Scientist: The target is a bacterial carrier domain-containing protein, and the site is crowded with acidic side chains, with hydrophobic ones in between. How does an antibody Fv cover that surface without stranding charges away from water?

Target: MTDAQKTAALEIMDLFKQAIWEVDQKQLDDLELNHQISSLGIDSVAMLEVIGFLEDELEIHLPDEMLANVKTVGDLAMAVSKVRAAA

Starting Fv: VH: EVQLVESGGGLVQPGGSLRLSCATSGYNLKYGAIHWVRQAPGKGLEWVASINRLDGKANYNQRFKGRFTISLDKSKRTAYLQMNSLRAEDTAVYYCASGYGRGFAYWGQGTLVTVSS VL: DIQMTQSPSSLSASVGDRVTITCRASQSLLQYGRNRLHWYQQKPGKAPKVLISYATTLQSGVPSRFSGSGSGTDFTLTISSLQPEDFATYYCQHGFSSSRTFGQGTKVEIK

In silico complex, binder last:
């Protein structure tokens, strides 16, 4: 990961944390890029709302195929970056 | 506490220019897109423009036909609205607003722009 | 361009009345399973306040007498029992794609 890619990923992680707060009122202060999304204590319905929040704010669409490959916070950040670069 | 503070409003003659500023502060508003929304006296709300704070991409209400330009200074956490070729019908309170995709949850107090001879 | 039409433009009502305000979009606002429609309240001299997001989701701190319904092109804001502090102008607003448009507003006045 280049320095620029890491900076972009950290910014997307901060937005992801804010989305979780706005959707589920859960504050994740110590989130890191290598953390598993499945371990955050967010149910699948709430997580769909969080993804939609990101899509709306960033004006992107994350295809189901791409989301299926996302395991970590960093994976999500890279998926978002990839879609934004293609837009 | 989250804050958006507009400034730069005032009286200007038709054909003139003004630059409005929207300074943002607070953890919860670091990355949300910044929007400008205006309201003419006694009239409804009208969306003007937005800027994405991650990549600087701007979107505009086409009604303003390139007379208005939104920009961002990330280091100052401030968005700007450059308004050129102003007309009497541009007289309005100009708000900046933001939110994380769930509508505009955060608003400034507004700044009055009056375009009059 | 998505046009947003509110009805009525104004209404007079008494405290305790049930008030309904409608909003029609010129095309469907349903995108990826959610209606991209938000409701705002604005009092004179103040900035607007978001009441409802995504057509039906009540924002934190907003009284439960406010509710939103509808899908696609037709949306309704309901105030179940009007209170003195609810006399204001109400706006719908789409968040579809990269543009935003407000309805023309509905002024709710005391009878």
């Amino acid at each position: 990961m280049t320095d620029a890619q890491k900076t972009a990923a950290l910014e997307i992680m901060d937005l992801f944390k804010q989305a979780i707060w706005e959707v589920d009122q859960k504050q994740l202060d110590d989130l890191e890029l290598n953390h598993q999304i499945s371990s955050l204590g967010i149910d699948s319905v709430a997580m769909l709302e969080v993804i939609g929040f990101l899509e709306d704010e960033l004006e992107i669409h994350l295809p189901d195929e791409m989301l299926a490959n996302v395991k970590t916070v960093g994976d999500l950040a890279m998926a978002v970056s990839k879609v934004r670069a293609a837009a | 506490e989250v804050q958006l503070v507009e400034s730069g409003g005032g009286l200007v003659q038709p054909g003139g220019s003004l630059r409005l500023s929207c300074a943002t502060s607070g953890y919860n508003l670091k990355y949300g897109a910044i929007h400008w929304v205006r309201q003419a006296p006694g009239k409804g709300l009208e969306w003007v423009a937005s800027i994405n704070r991650l990549d600087g991409k701007a979107n505009y209400n086409q009604r303003f036909k390139g007379r208005f330009t939104i920009s961002l200074d990330k280091s100052k956490r401030t968005a700007y609205l450059q308004m050129n070729s102003l007309r009497a019908e541009d007289t309005a309170v100009y708000y900046c607003a933001s939110g994380y995709g769930r509508g505009f949850a955060y608003w400034g107090q507004g700044t009055l722009v009056t375009v009059s001879s | 361009d998505i046009q947003m039409t509110q009805s009525p433009s104004s209404l007079s009502a008494s405290v305790g009345d049930r008030v309904t305000i409608t909003c029609r979009a010129s095309q469907s606002l349903l995108q990826y399973g959610r209606n991209r429609l938000h409701w705002y309240q604005q009092k004179p001299g103040k900035a607007p306040k978001v009441l409802i997001s995504y057509a039906t989701t009540l924002q934190s701190g907003v009284p439960s007498r406010f509710s939103g319904s509808g899908s696609g092109t037709d949306f309704t804001l309901t105030i179940s029992s009007l209170q003195p502090e609810d006399f204001a102008t109400y706006y719908c607003q789409h968040g579809f794609s990269s543009s935003r448009t407000f309805g023309q507003g509905t002024k709710v006045e005391i009878k």

Colleague: Burying a carboxylate is costly unless it finds a hydrogen-bond donor or a positive charge. Everything said here about binding comes from computed structures, not measurements. Numbering runs sequentially along each chain.

Scientist: The first trial pairs heavy-chain L54T with light-chain S98T. Good idea or bad idea?

Colleague: Bad idea; predicted binding drops. The leucine rests against target E11, while the serine only grazes target E59. The variant has no reliable placement, so its contacts cannot tell us which mutation matters.

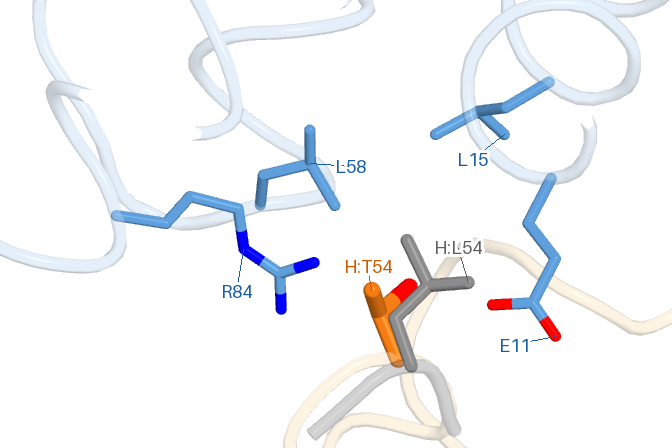
Heavy-chain L54T laid onto the earlier pose near target E11 and L58, with the old side chain gray, the new orange and target residues blue. Here and below, any dashes link polar atoms that lie close in one sampled model; the text goes by what most predictions agree on, which may be fewer bonds.

Scientist: Is heavy-chain Y31F beneficial, detrimental or neutral?

Colleague: Detrimental in the prediction. This CDR-H1 tyrosine lies against target D14 and hydrogen-bonds to it. The variant's pose is uncertain, but phenylalanine lacks only the hydroxyl, which suggests that donor matters.

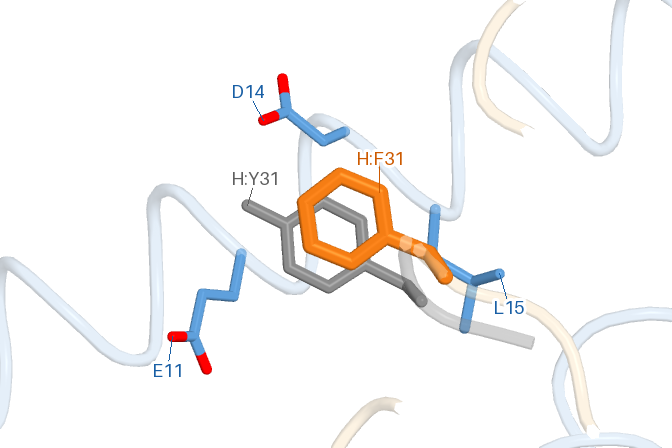
Heavy-chain Y31F with target E11, D14 and L15.

Scientist: Would heavy-chain G99K with light-chain R34T bind better or worse?

Colleague: Worse, by prediction, with no dependable pose. The glycine hardly meets target E57, but the arginine forms a salt bridge with target D56 and hydrogen-bonds to the target's G52 backbone. Threonine cannot supply that charge, though the lysine may also be responsible.

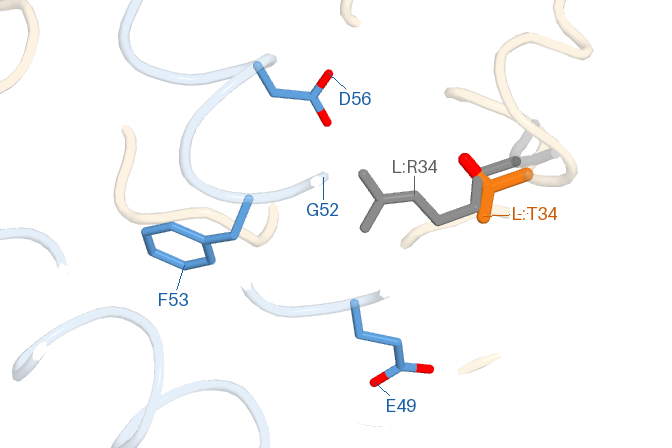
Light-chain R34T laid onto the earlier pose near target G52 and D56.

Scientist: Do heavy-chain N52R and light-chain Y54M tighten or loosen the modelled complex?

Colleague: They loosen it. The asparagine hydrogen-bonds to target R84, and the tyrosine to target D56. Arginine might repel R84, and methionine has no hydroxyl, but the new arrangement is unresolved.

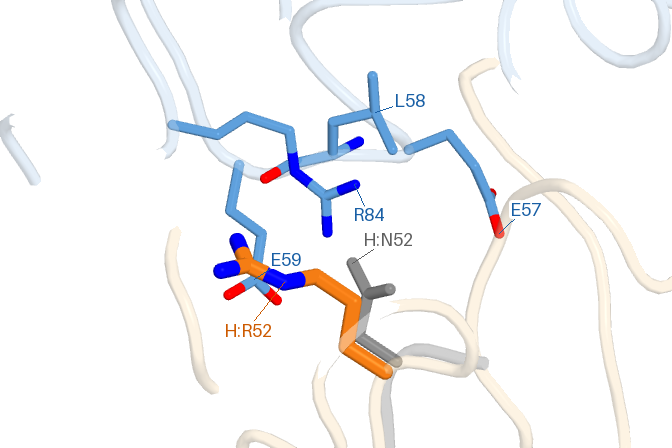
Heavy-chain N52R laid onto the earlier pose near target E59 and R84.

Scientist: Is heavy-chain N52W with light-chain S97T a good idea?

Colleague: A bad one; expected binding falls. Tryptophan may be too bulky for the asparagine's place beside target R84, while the serine only skims target E59. Without a trustworthy pose, that remains a guess.

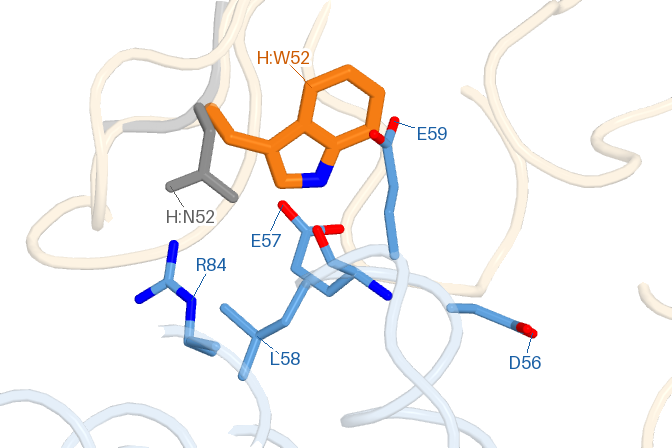
Heavy-chain N52W laid onto the earlier pose near target L58 and R84.

Scientist: How would you label heavy-chain R102H plus Y106T?

Colleague: Detrimental, as computed. The arginine leans on target F53, and the tyrosine hydrogen-bonds to target E22. Both replacements are shorter and may not reach, though the model cannot place this variant reliably.

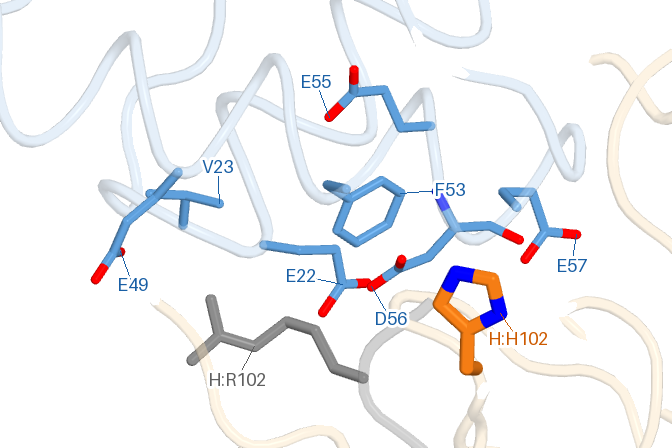
Heavy-chain R102H laid onto the earlier pose near target E22 and F53.

Scientist: Does heavy-chain G99I bind better or worse than the starting design?

Colleague: Better in the prediction, making it the best design so far. Glycine grazes target E57, and isoleucine just brushes D56 too, which explains little. Elsewhere, heavy-chain Y100 gains a hydrogen bond and R102 a salt bridge to target E22, and light-chain R100 pairs with target E59. Heavy-chain A33 loses its bond to target E57, and heavy-chain Y100 leaves target L15. Perhaps isoleucine reshapes CDR-H3.

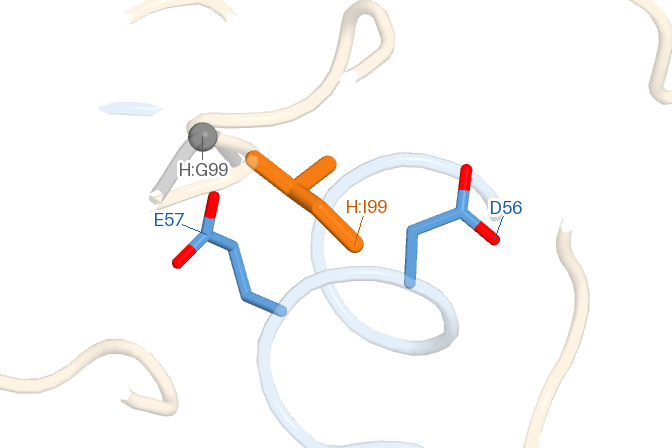
Heavy-chain G99I near target D56 and E57, with the old binder laid onto the new pose.

Scientist: On that design, do heavy-chain K57I and I99Y tighten or loosen things?

Colleague: They loosen the modelled complex greatly, leaving no credible pose. The lysine hydrogen-bonds to the target backbone at R84 and A87, which an isoleucine side chain cannot do. Tyrosine might also crowd the loop.

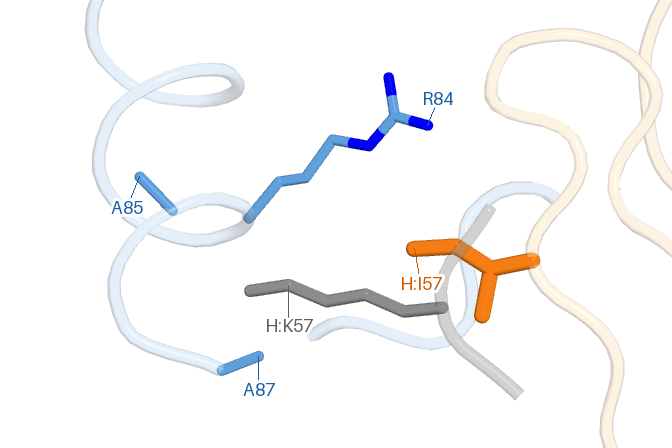
Heavy-chain K57I with target R84 and A87.

Scientist: Heavy-chain Y31F on this background: good idea or bad?

Colleague: Bad; predicted binding drops sharply. The tyrosine now covers target E11, D14 and L15, still hydrogen-bonding to D14. The variant cannot be placed with confidence, and the missing hydroxyl is again the likely cause.

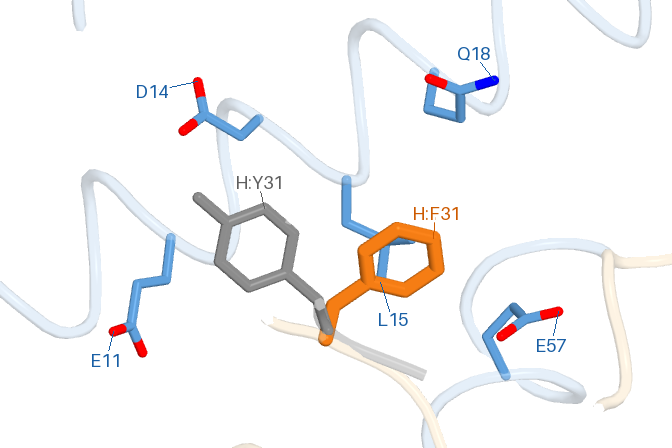
Heavy-chain Y31F with target E11, D14, L15 and Q18.

Scientist: Which label fits heavy-chain G101N with light-chain Y54H?

Colleague: Neutral in the model, so neither is kept. Asparagine retains glycine's backbone bond to target E57 and adds contact with target F53, while histidine gives up tyrosine's bond to target D56. Heavy-chain H35 gains a bond to target E59, but heavy-chain R102 loses its bridge to target E22. Gains and losses may cancel.

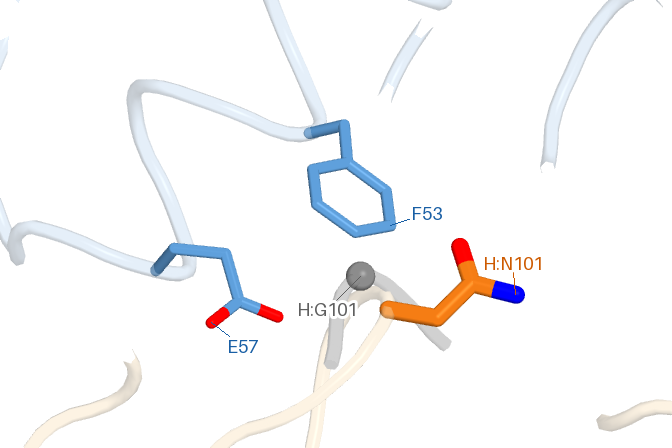
Heavy-chain G101N with target F53 and E57.

Scientist: Would light-chain Q31R plus Y32R bind better or worse?

Colleague: Better, by prediction, and both carry forward. Position 31 makes no lasting contact either way. At 32, tyrosine engages target H61, whereas arginine stretches along target L48, I51 and G52, forms salt bridges with E55 and D64, and hydrogen-bonds to the L62 backbone. A long aliphatic stem with a positive tip suits this mixed patch, although the trial does not separate the mutations.

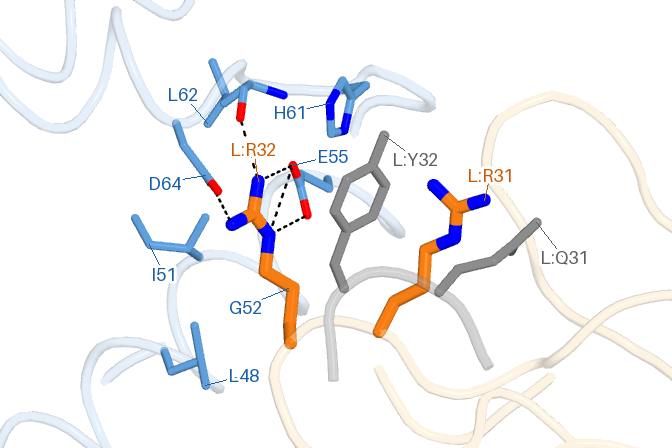
Light-chain Y32R and Q31R with target L48, E55, H61 and D64.

Scientist: Does heavy-chain G101T tighten or loosen the computed complex?

Colleague: It loosens it. The backbone bond to target E57 survives, and threonine meets target E22, but heavy-chain Y100 loses its packing and hydrogen bond there. The branched side chain seems to displace a useful neighbor.

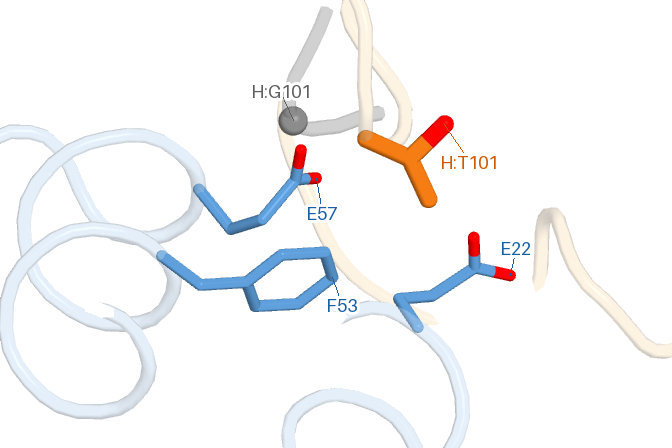
Heavy-chain G101T with target E22, F53 and E57.

Scientist: Good or bad idea: light-chain R32V with S98K?

Colleague: Bad; predicted affinity falls steeply. Of arginine's contacts, valine keeps only target L48, and the lysine merely grazes target E59, where serine had no steady contact. Light-chain R36 picks up target E55, apparently without making up the loss.

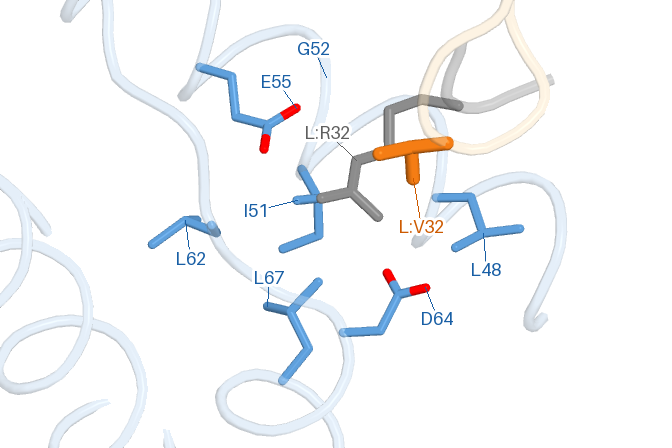
Light-chain R32V with target L48, E55 and D64.

Scientist: And the label for heavy-chain K57R?

Colleague: Neutral, as predicted, so lysine stays. Lysine only brushes target R84 and A87 here, while arginine lies against both and hydrogen-bonds to their backbone. These added contacts bring no evident gain.

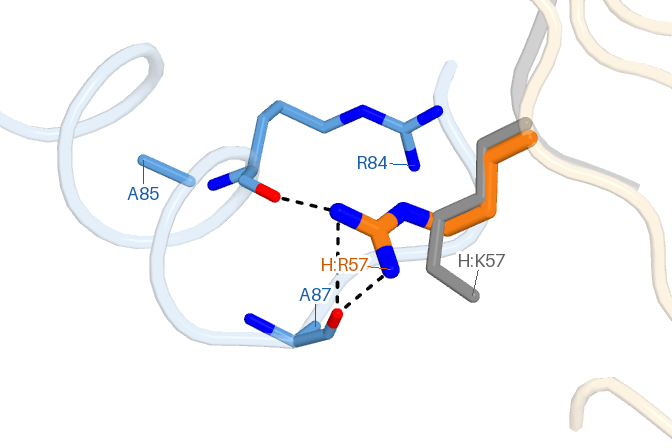
Heavy-chain K57R with target R84 and A87.

Scientist: Would heavy-chain Y27N with N52V beat the best design so far?

Colleague: Yes, it is predicted to bind far better, and both are kept. At 52, asparagine by now barely reaches target E57 and L58, whereas valine nestles against L58, E59 and R84. A compact hydrophobe may fit where arginine and tryptophan are too large. At 27, tyrosine has no steady contact and asparagine only skims target Q18, but it could contribute indirectly. Heavy-chain K74 also gains a salt bridge to target E11.

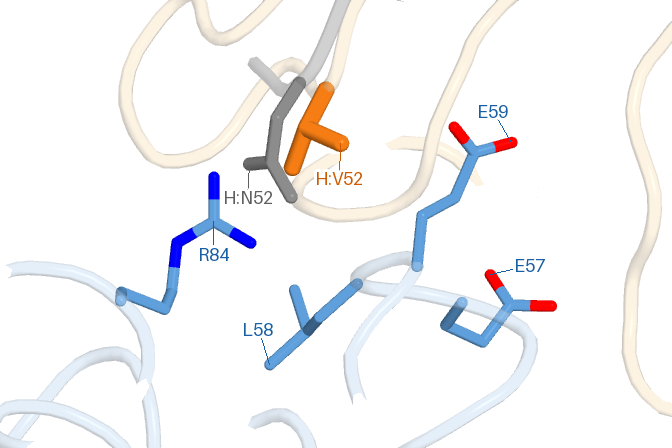
Heavy-chain N52V with target L58, E59 and R84.

Scientist: Do heavy-chain Y31F and G101T together tighten or loosen the complex?

Colleague: They loosen it greatly in the model. Phenylalanine still touches target D14 and L15, but loses the D14 hydrogen bond and the contact with E11. Threonine loses glycine's backbone bond to target E57. Each also fares worse alone, so both probably contribute.

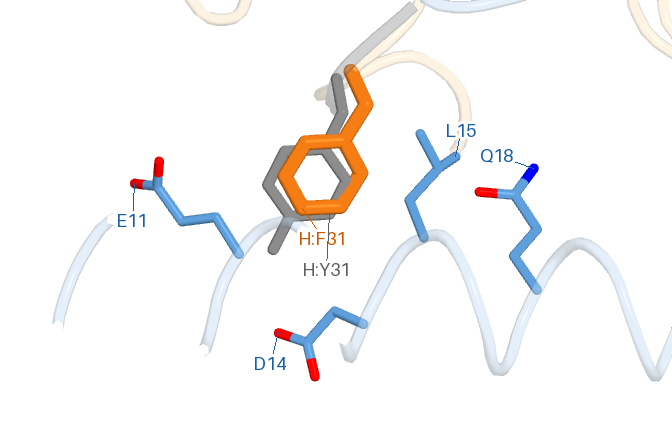
Heavy-chain Y31F with target E11, D14 and L15.

Scientist: Which design is best overall?

Colleague: The one with heavy-chain Y27N, N52V and G99I and light-chain Q31R and Y32R. It is predicted to bind far better than the start, with a confidently modelled interface.

Final Fv: VH: EVQLVESGGGLVQPGGSLRLSCATSGNNLKYGAIHWVRQAPGKGLEWVASIVRLDGKANYNQRFKGRFTISLDKSKRTAYLQMNSLRAEDTAVYYCASIYGRGFAYWGQGTLVTVSS VL: DIQMTQSPSSLSASVGDRVTITCRASQSLLRRGRNRLHWYQQKPGKAPKVLISYATTLQSGVPSRFSGSGSGTDFTLTISSLQPEDFATYYCQHGFSSSRTFGQGTKVEIK

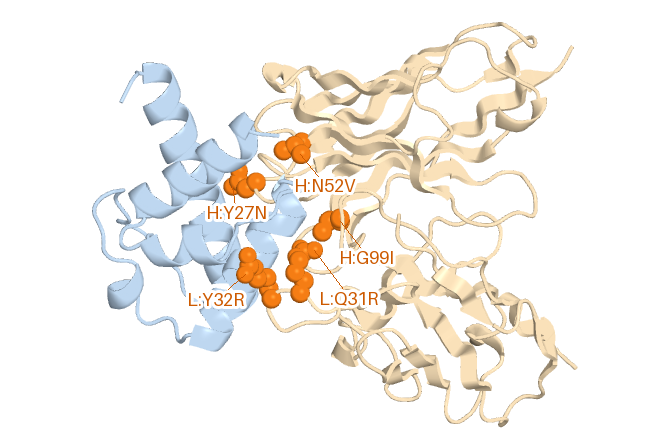
The whole final complex, with the target pale blue, the binder pale orange and side chains that differ from the start as orange spheres.

Scientist: What does this target want from a binder?

Colleague: The predictions favor partners for its carboxylates. In the final model, light-chain R32 serves target E55 and D64, and light-chain R34, R36 and R100 pair with target E49, D56 and E59, respectively. Heavy-chain R102 meets target E22, and heavy-chain Y31 offers its hydroxyl to target D14.

Between the charges, they favor fitted packing: heavy-chain V52 and L54 against target L58, and heavy-chain Y100 against target F53, with isoleucine at heavy-chain 99 possibly shaping the loop. They argue against removing the heavy-chain Y31 hydroxyl or putting threonine at heavy-chain 101. Less certainly, since these come from paired mutations, they disfavor large side chains at heavy-chain 52 and short, uncharged ones at light-chain 32 and 34.